# Nanobody mutations against the Arthroderma otae Inhibitor I9 domain

The target is the Inhibitor I9 domain of subtilisin-like protease 9 from Arthroderma otae, and the binder is a nanobody (VHH). Domains of this family typically act as propeptides that keep their protease inactive. Every structure and every binding outcome below was computed; nothing was measured in a lab. Both chains are numbered sequentially from the first residue shown.

Target sequence: SYIVVMKGAVTEAEFKDHQVWASRIHRRSKRDGAADGLDGLKTTFDFQGFKAYCGTFDKESIERITRSSDVDYVEADRVVKM

Starting design: QVQLQESGGGLVQAGGSLRLSCTTSGLTFRTFVVSWFRQAPGEEREFVGAIPGPRGNTDYADSVKGRFTISRDNAKNTFYLQMNSLKTEDTAVYYCAAGRIFGRRRAEEMAYWGQGTQVTVSS

In silico complex, binder last:
Amino acid sequence: SYIVVMKGAVTEAEFKDHQVWASRIHRRSKRDGAADGLDGLKTTFDFQGFKAYCGTFDKESIERITRSSDVDYVEADRVVKM
Amino acid sequence: QVQLQESGGGLVQAGGSLRLSCTTSGLTFRTFVVSWFRQAPGEEREFVGAIPGPRGNTDYADSVKGRFTISRDNAKNTFYLQMNSLKTEDTAVYYCAAGRIFGRRRAEEMAYWGQGTQVTVSS
């Protein structure tokens, strides 16, 4: 599970286009059998200039997402108990 | 280990101001929210406000909007709740909590809690 955080300059329209693109990456990976049991993009957050989403993606898919010019960073989506 | 500790509570007259602090340690991931909740006797914890860790604007409950302000001091790993124009109905134990940004308003989505600090507003 991952959190994907968008760059600050990304607009609402660009964020929606990215979501569509990320969902298509997941669907392709699922058809290829690499993402069985994973849901892809699940929840979005868009509040006053901070845009992010979470989802379950296979390694190859999240690596492609991380390389998007619209993405600021990607982080594992878990509550960390040290 | 993640630890949060509130301080700054006390007794204040209605119309007064008070600043609470939430000192954090052990938060190693970037994408978190710090949220403030409050609890009056016999009631459930009520969302007060939240500030995302990485960036973005603060979020407030309608009951405190315009009176309370949340801020942060990254050098001290500390988050503040500035409470102005206090009312007797603001009397409660105040908690800071940390969790996922996607559940910032919901106490059940918080992973880590402070022990709370009492705020009492007298008339």

The starting design was modelled with all three CDRs against one mixed face of the target. Its centre is greasy: target residues I3, F45, F47, F50 and Y53 lie there. Around it are polar and charged target residues, including D72, Y73, E75, D77 and K81.

CDR3 filled the middle. Binder F102 packed against I3, T43, T44, F45, Y53 and C54, while I101 sat on F45 and F50. R104 also packed on F45. In CDR2, P52 and P54 leaned on F50, N57 and D59 met F47, and R55 formed a salt bridge with D72 as well as a hydrogen bond to the backbone of M6. In CDR1, R30 and T31 engaged Y73 and E75, with F29 on V80. Further along CDR3, R100 paired with D77, and Y112 hydrogen-bonded to the backbone of V80 and K81.

Each design below is compared with the baseline, meaning the best design up to that point.

## N57I

The first mutation swapped a polar CDR2 asparagine for isoleucine, and predicted affinity stayed about the same. The baseline remained the starting design.

N57 had packed on target F47 and Q48 and hydrogen-bonded to Q48. I57 kept the packing and added F50, but gave up that hydrogen bond. Elsewhere, P52 and P54 lost their packing on F50, and T31 lost its hydrogen bond to Y73. The likely reading is that the new greasy contact was offset by these losses.

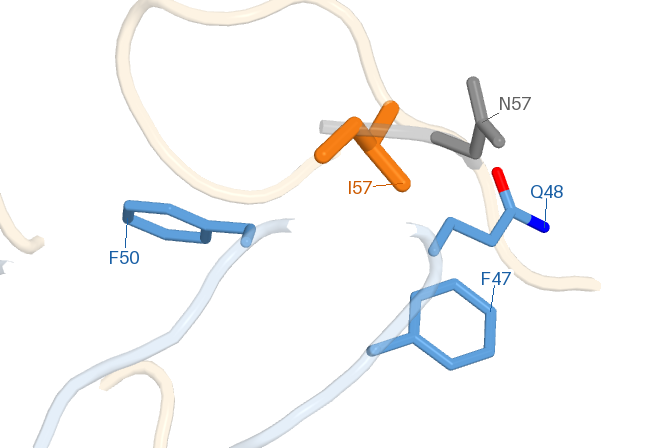
Close-up of N57I with target residues F47, Q48 and F50; the old side chain is gray, the new one orange and the target's residues blue. Throughout, dashed lines are the polar contacts of just the one model drawn; the text goes by what most predictions agree on, which may be fewer bonds.

## T58N

Next door in CDR2, T58N made the modelled interface deteriorate, so the baseline was kept.

T58 had only grazed target F47. With N58, the model no longer settled on a reliable placement, so there are no trustworthy new contacts to compare. One plausible reason is that asparagine's larger, more polar side chain suits the neighbourhood of a phenylalanine less well than threonine.

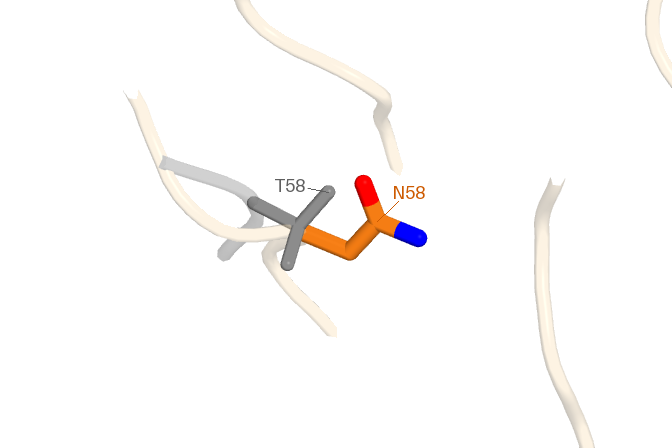
Close-up of T58N, with no target residue close enough to be drawn.

## R30M + Y112F

This design joined a CDR1 mutation, R30M, to a CDR3 mutation, Y112F. Predicted affinity decreased sharply, and the baseline did not change.

R30 had packed on target Y73, and its backbone had hydrogen-bonded to E75. The side chain of Y112 had hydrogen-bonded to the backbone of V80 and K81. The prediction gave no dependable pose for the double mutant. Phenylalanine lacks tyrosine's hydroxyl and cannot replace that side-chain hydrogen bond, which may have contributed. The two mutations were never separated, so neither can be blamed alone.

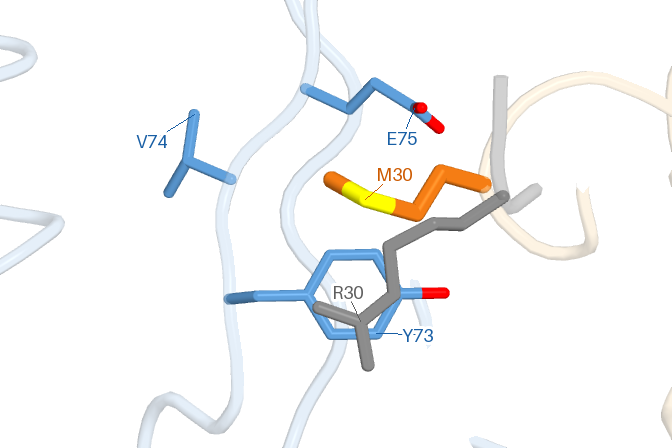
Close-up of R30M, laid onto the earlier design's pose, with target residues Y73, V74 and E75.

## P52M

Replacing the CDR2 proline at position 52 with methionine improved the modelled interface. P52M was carried forward into the baseline.

P52 had touched only target F50. M52 reached both F47 and F50, at the cost of N57's packing on Q48. Methionine is longer and more flexible than proline, and that probably helped it cover more of this aromatic surface.

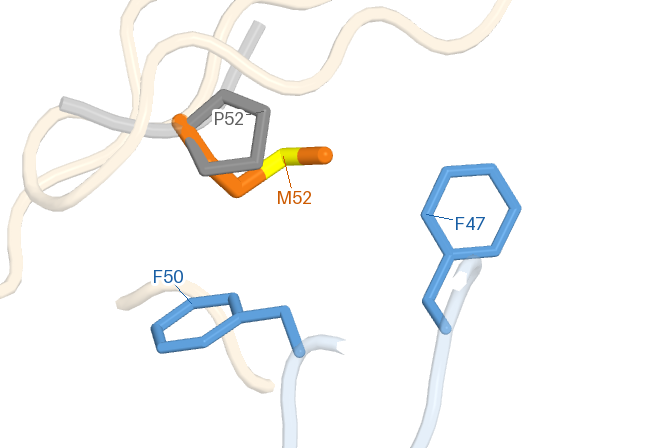
Close-up of P52M with target residues F47 and F50.

## F102L + E109R

Two CDR3 mutations came together here, F102L and E109R, and the modelled interface deteriorated badly. The M52 design stayed as the baseline.

F102 was the central contact, packed against target I3, T43, F45, Y53 and C54. E109 had no steady contact with the target. Neither replacement could be placed with confidence. Leucine is smaller than phenylalanine and not aromatic, so a poorer fit in the centre is a reasonable suspicion, but this pair alone cannot show which mutation did the damage.

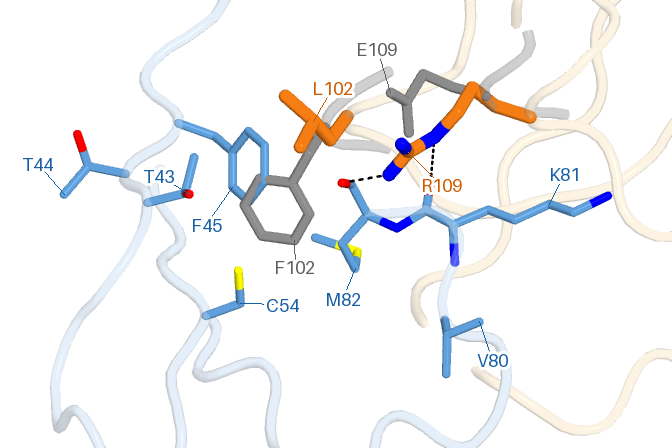
Close-up of F102L + E109R with target residues T43, T44, F45, C54, V80, K81 and M82.

## I101W

With tryptophan at position 101 of CDR3, predicted affinity fell steeply, and the baseline was unchanged.

I101 had packed on target F45 and F50. Tryptophan is hydrophobic too, so greasiness was not what changed most; size was. W101 came without a trustworthy pose, and the simplest inference is that the space beside F45 and F50 could not take so large a side chain.

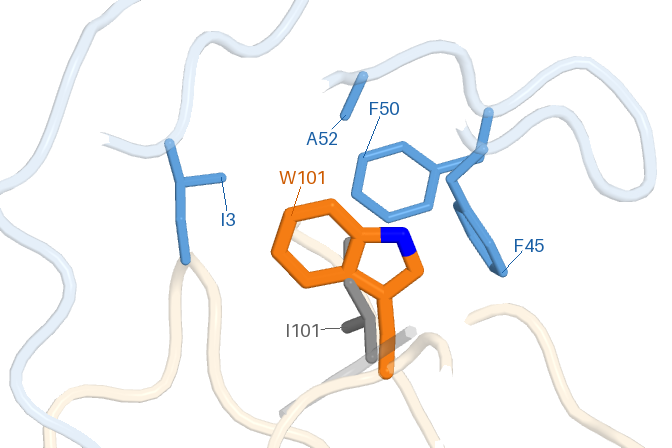
Close-up of I101W with target residues I3, F45, F50 and A52.

## F102I

This design changed F102 alone, to isoleucine. The modelled interface became far worse, leaving the baseline where it was.

F102's contacts were the same central set: target I3, T43, F45, Y53 and C54. Isoleucine is hydrophobic but smaller and has no aromatic ring, and the model could not dock it convincingly. Here no second mutation clouds the result, which suggests that hydrophobicity alone does not satisfy this position.

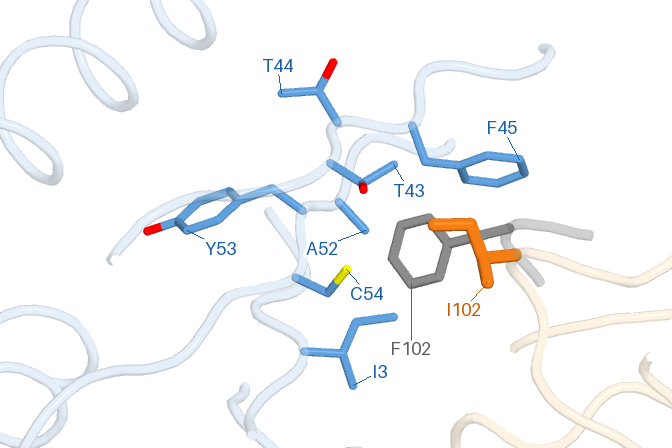
Close-up of F102I with target residues I3, T43, T44, F45, A52, Y53 and C54.

## R55G + E108G

R55G in CDR2 and E108G in CDR3 were made together, and predicted affinity was roughly unchanged. The baseline stayed put.

On paper, R55 had a lot to lose: a salt bridge with target D72, a hydrogen bond to the backbone of M6 and packing on F50. G55 kept no steady contact at all. Position 108 merely brushed K81 before and after. The contacts do not explain why so little changed. Either R55 contributed less than its contact list implies, or E108G compensated, and this pair cannot tell the two apart.

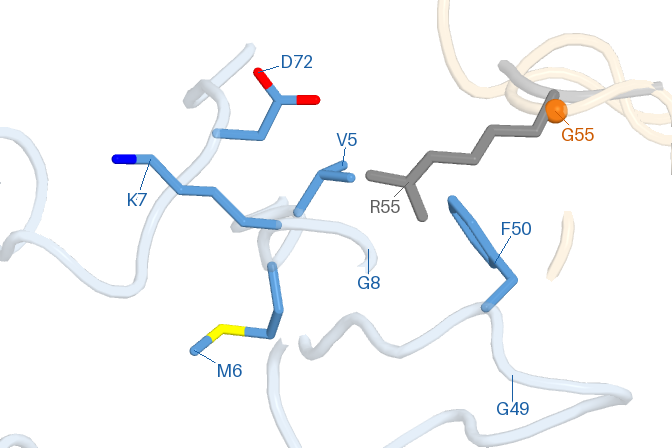
Close-up of R55G with target residues V5, M6, K7, G8, G49, F50 and D72.

## T31Y

Putting tyrosine at position 31 in CDR1 cut predicted affinity severely. The baseline was retained.

T31 had packed on target I3 and Y73 and hydrogen-bonded to E75 through both its side chain and its backbone. Tyrosine still has a hydroxyl, so losing that group cannot be the explanation. It is much bulkier, though, and crowding is the likelier problem. The model offered no reliable pose to check this against.

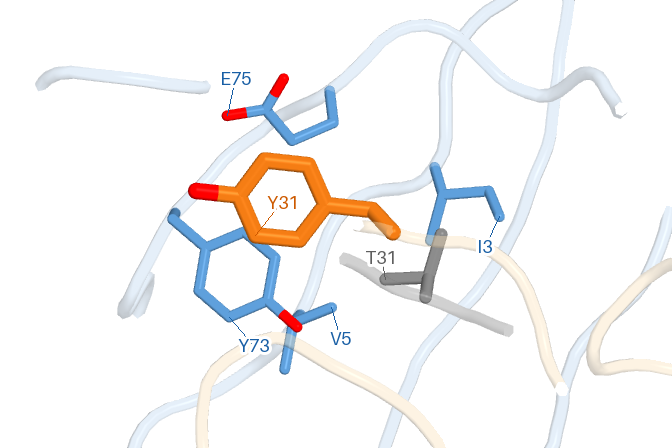
Close-up of T31Y with target residues I3, V5, Y73 and E75.

## R55Y

R55Y returned to the CDR2 arginine, this time as a single mutation. Predicted affinity was again about level with the baseline, which was kept.

Y55 reproduced most of what R55 had done. It hydrogen-bonded to the backbone of target M6, packed on F50 and exchanged the salt bridge with D72 for a hydrogen bond. Tyrosine is both polar and aromatic, which probably let it stand in for arginine here. A positive charge at this position looked dispensable in the model.

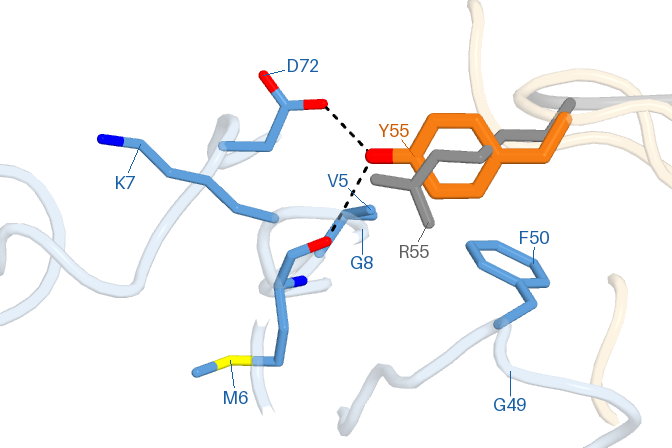
Close-up of R55Y with target residues V5, M6, K7, G8, G49, F50 and D72.

## I101E + F102L

This design altered two neighbouring CDR3 residues, I101E and F102L. The modelled interface collapsed relative to the baseline, which stayed as it was.

I101 had covered target F45 and F50, and F102 had filled the space by I3, T43, F45, Y53 and C54. The double mutant had no dependable placement. A charged glutamate facing two phenylalanines is an expected mismatch, and leucine again offered less bulk than phenylalanine. The shares of the two mutations remain unknown.

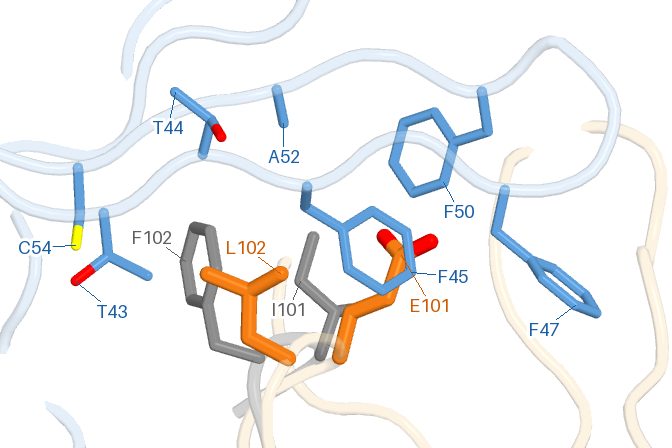
Close-up of I101E + F102L, laid onto the earlier design's pose, with target residues T43, T44, F45, F47, F50, A52 and C54.

## T31I

Isoleucine at CDR1 position 31 lowered predicted affinity, though less drastically than tyrosine had. The baseline was not replaced.

I31 actually packed on more of the target: I3, V5, Y73 and E75. Its backbone hydrogen bond to E75 survived, and F29 gained packing on R78. What disappeared was the side-chain hydrogen bond to E75. Isoleucine cannot form one, and that loss next to an acidic residue may have outweighed the extra packing.

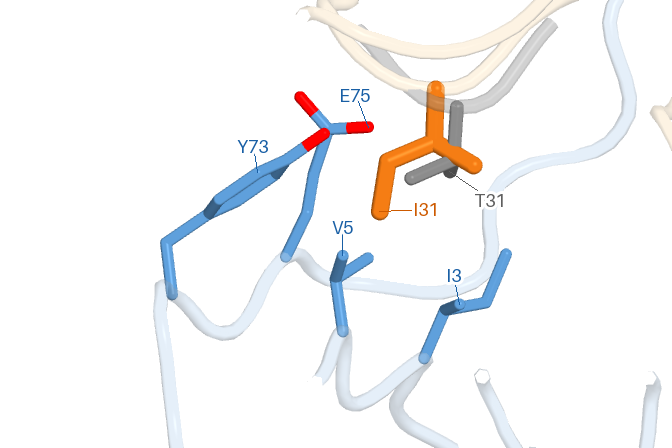
Close-up of T31I with target residues I3, V5, Y73 and E75.

## N57I on the M52 baseline

The same N57I mutation was now made with M52 in place, and this time the modelled interface improved. N57I joined P52M in the baseline.

In this background N57 only skimmed target F47, Q48 and F50, whereas I57 packed firmly on all three. No accompanying losses appeared, unlike on the starting design. Isoleucine's hydrophobic side chain plausibly suits the two phenylalanines better than asparagine's polar one, once nothing else is given up for it.

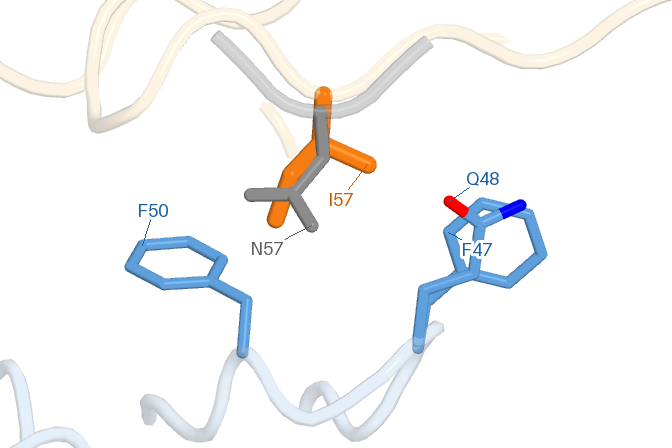
Close-up of N57I with target residues F47, Q48 and F50.

## F102M

Methionine at position 102 produced a large drop in predicted affinity, and the baseline held.

This time there was a pose to inspect. F102 had packed on target I3, T43, T44, F45, Y53 and C54, while M102 held on to only F45 and Y53. T31 gained packing on E75, but F29, R30 and P54 each lost a contact. Methionine is long and hydrophobic but not aromatic, and it apparently could not fill the space the ring had occupied.

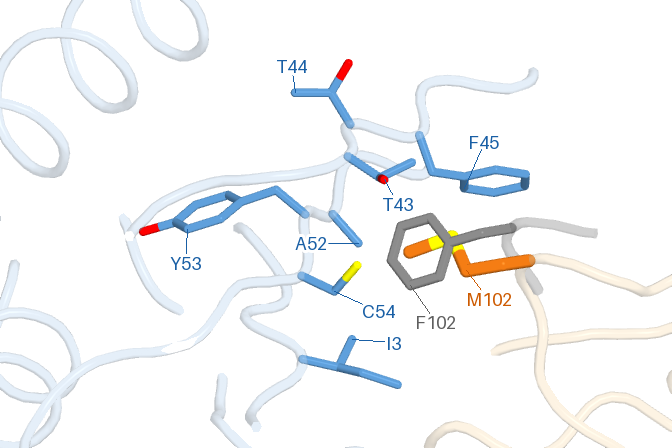
Close-up of F102M with target residues I3, T43, T44, F45, A52, Y53 and C54.

## M52P + E109R

This design restored proline in CDR2 with M52P and added E109R in CDR3. Predicted affinity dropped heavily, so the baseline kept M52.

M52 had been packing on target F45 and F47; E109 had no steady target contact. No confident placement emerged for the pair. Losing methionine's reach fits the earlier gain from P52M, but E109R came along too, so the size of the drop cannot be assigned to either mutation.

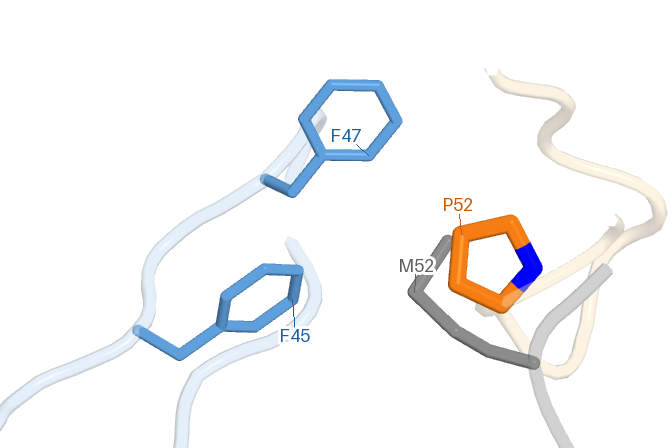
Close-up of M52P with target residues F45 and F47.

## F102L

Leucine at position 102 was now modelled on its own. The interface deteriorated greatly, and the baseline was unchanged.

F102's packing on target I3, T43, T44, F45, Y53 and C54 gave way to an uncertain pose. Since nothing else had changed, F102L was damaging by itself in this background. As with isoleucine and methionine, the missing aromatic bulk is the likely cause.

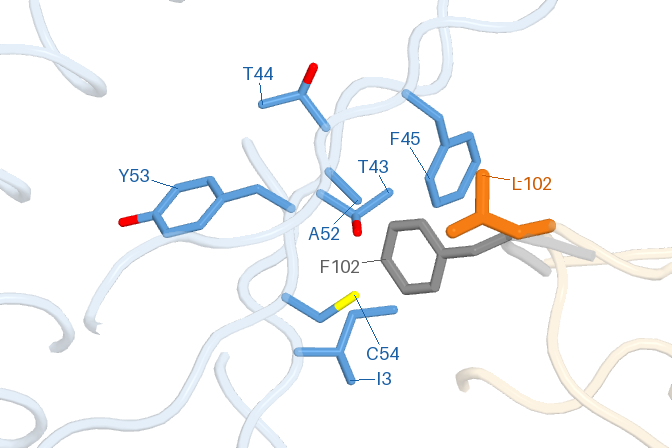
Close-up of F102L with target residues I3, T43, T44, F45, A52, Y53 and C54.

## G53W + R100N

G53W in CDR2 and R100N in CDR3 arrived together, and predicted affinity increased. Both mutations were carried forward.

G53 had no steady target contact, and W53 only grazed F50. R100 had packed on D77 and V79 and formed a salt bridge with D77, but it also sat near the like-charged K81. N100 lightly touched I3 and D77. P54 gained packing on Y73, while R30 lost its packing on E75. Relief from the repulsion by K81 may have helped, but the new contacts are thin and do not fully account for the gain. Neither mutation can be credited separately.

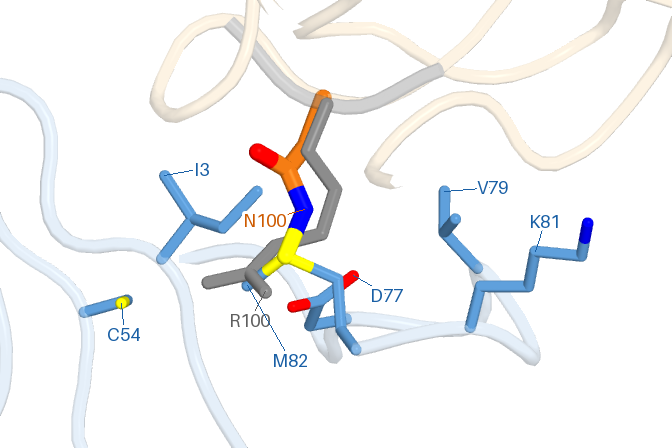
Close-up of R100N with target residues I3, C54, D77, V79, K81 and M82.

## The final design

The best design overall combined P52M + N57I + G53W + R100N. Its predicted affinity was far higher than the starting design's, although the model was only moderately confident in the interface.

Final design: QVQLQESGGGLVQAGGSLRLSCTTSGLTFRTFVVSWFRQAPGEEREFVGAIMWPRGITDYADSVKGRFTISRDNAKNTFYLQMNSLKTEDTAVYYCAAGNIFGRRRAEEMAYWGQGTQVTVSS

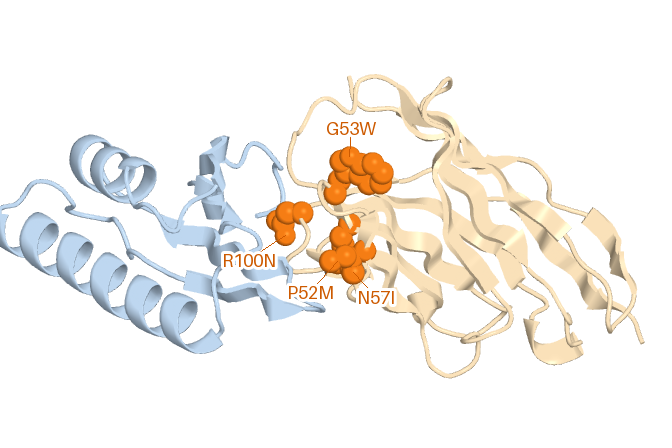
The whole final complex, with the target in pale blue, the binder in pale orange and the side chains that differ from the start as orange spheres.

## What this target wants from a binder

The predictions favor a large aromatic side chain at the centre of the face. Binder F102 filled that role against target I3, F45 and Y53, and leucine, isoleucine and methionine all fell far short when tried alone. Beside it, position 101 favored a medium-sized hydrophobic residue over F45 and F50. Tryptophan fared badly there, and glutamate did too, though only alongside F102L.

In CDR2, the predictions favor flexible or branched hydrophobic side chains over the target's F47 and F50: methionine at 52 and isoleucine at 57. The benefit at 57 appeared only once M52 was present, so the same mutation can be worth testing again after its surroundings change. Threonine was preferred to asparagine at 58. Position 55 was tolerant: tyrosine matched arginine, and even glycine held level, though with E108G beside it.

At the polar edge, position 31 favored a small side chain that can hydrogen-bond to E75; more bulk or more grease was predicted to hurt. R30 and Y112 are best left alone, since changing both was costly, though which one matters is unresolved. The gain from G53W + R100N hints that a salt bridge with D77 is not essential near K81, but that remains a lesson about the pair. E109R appeared only in poor designs, always with another mutation, so its own effect is unknown.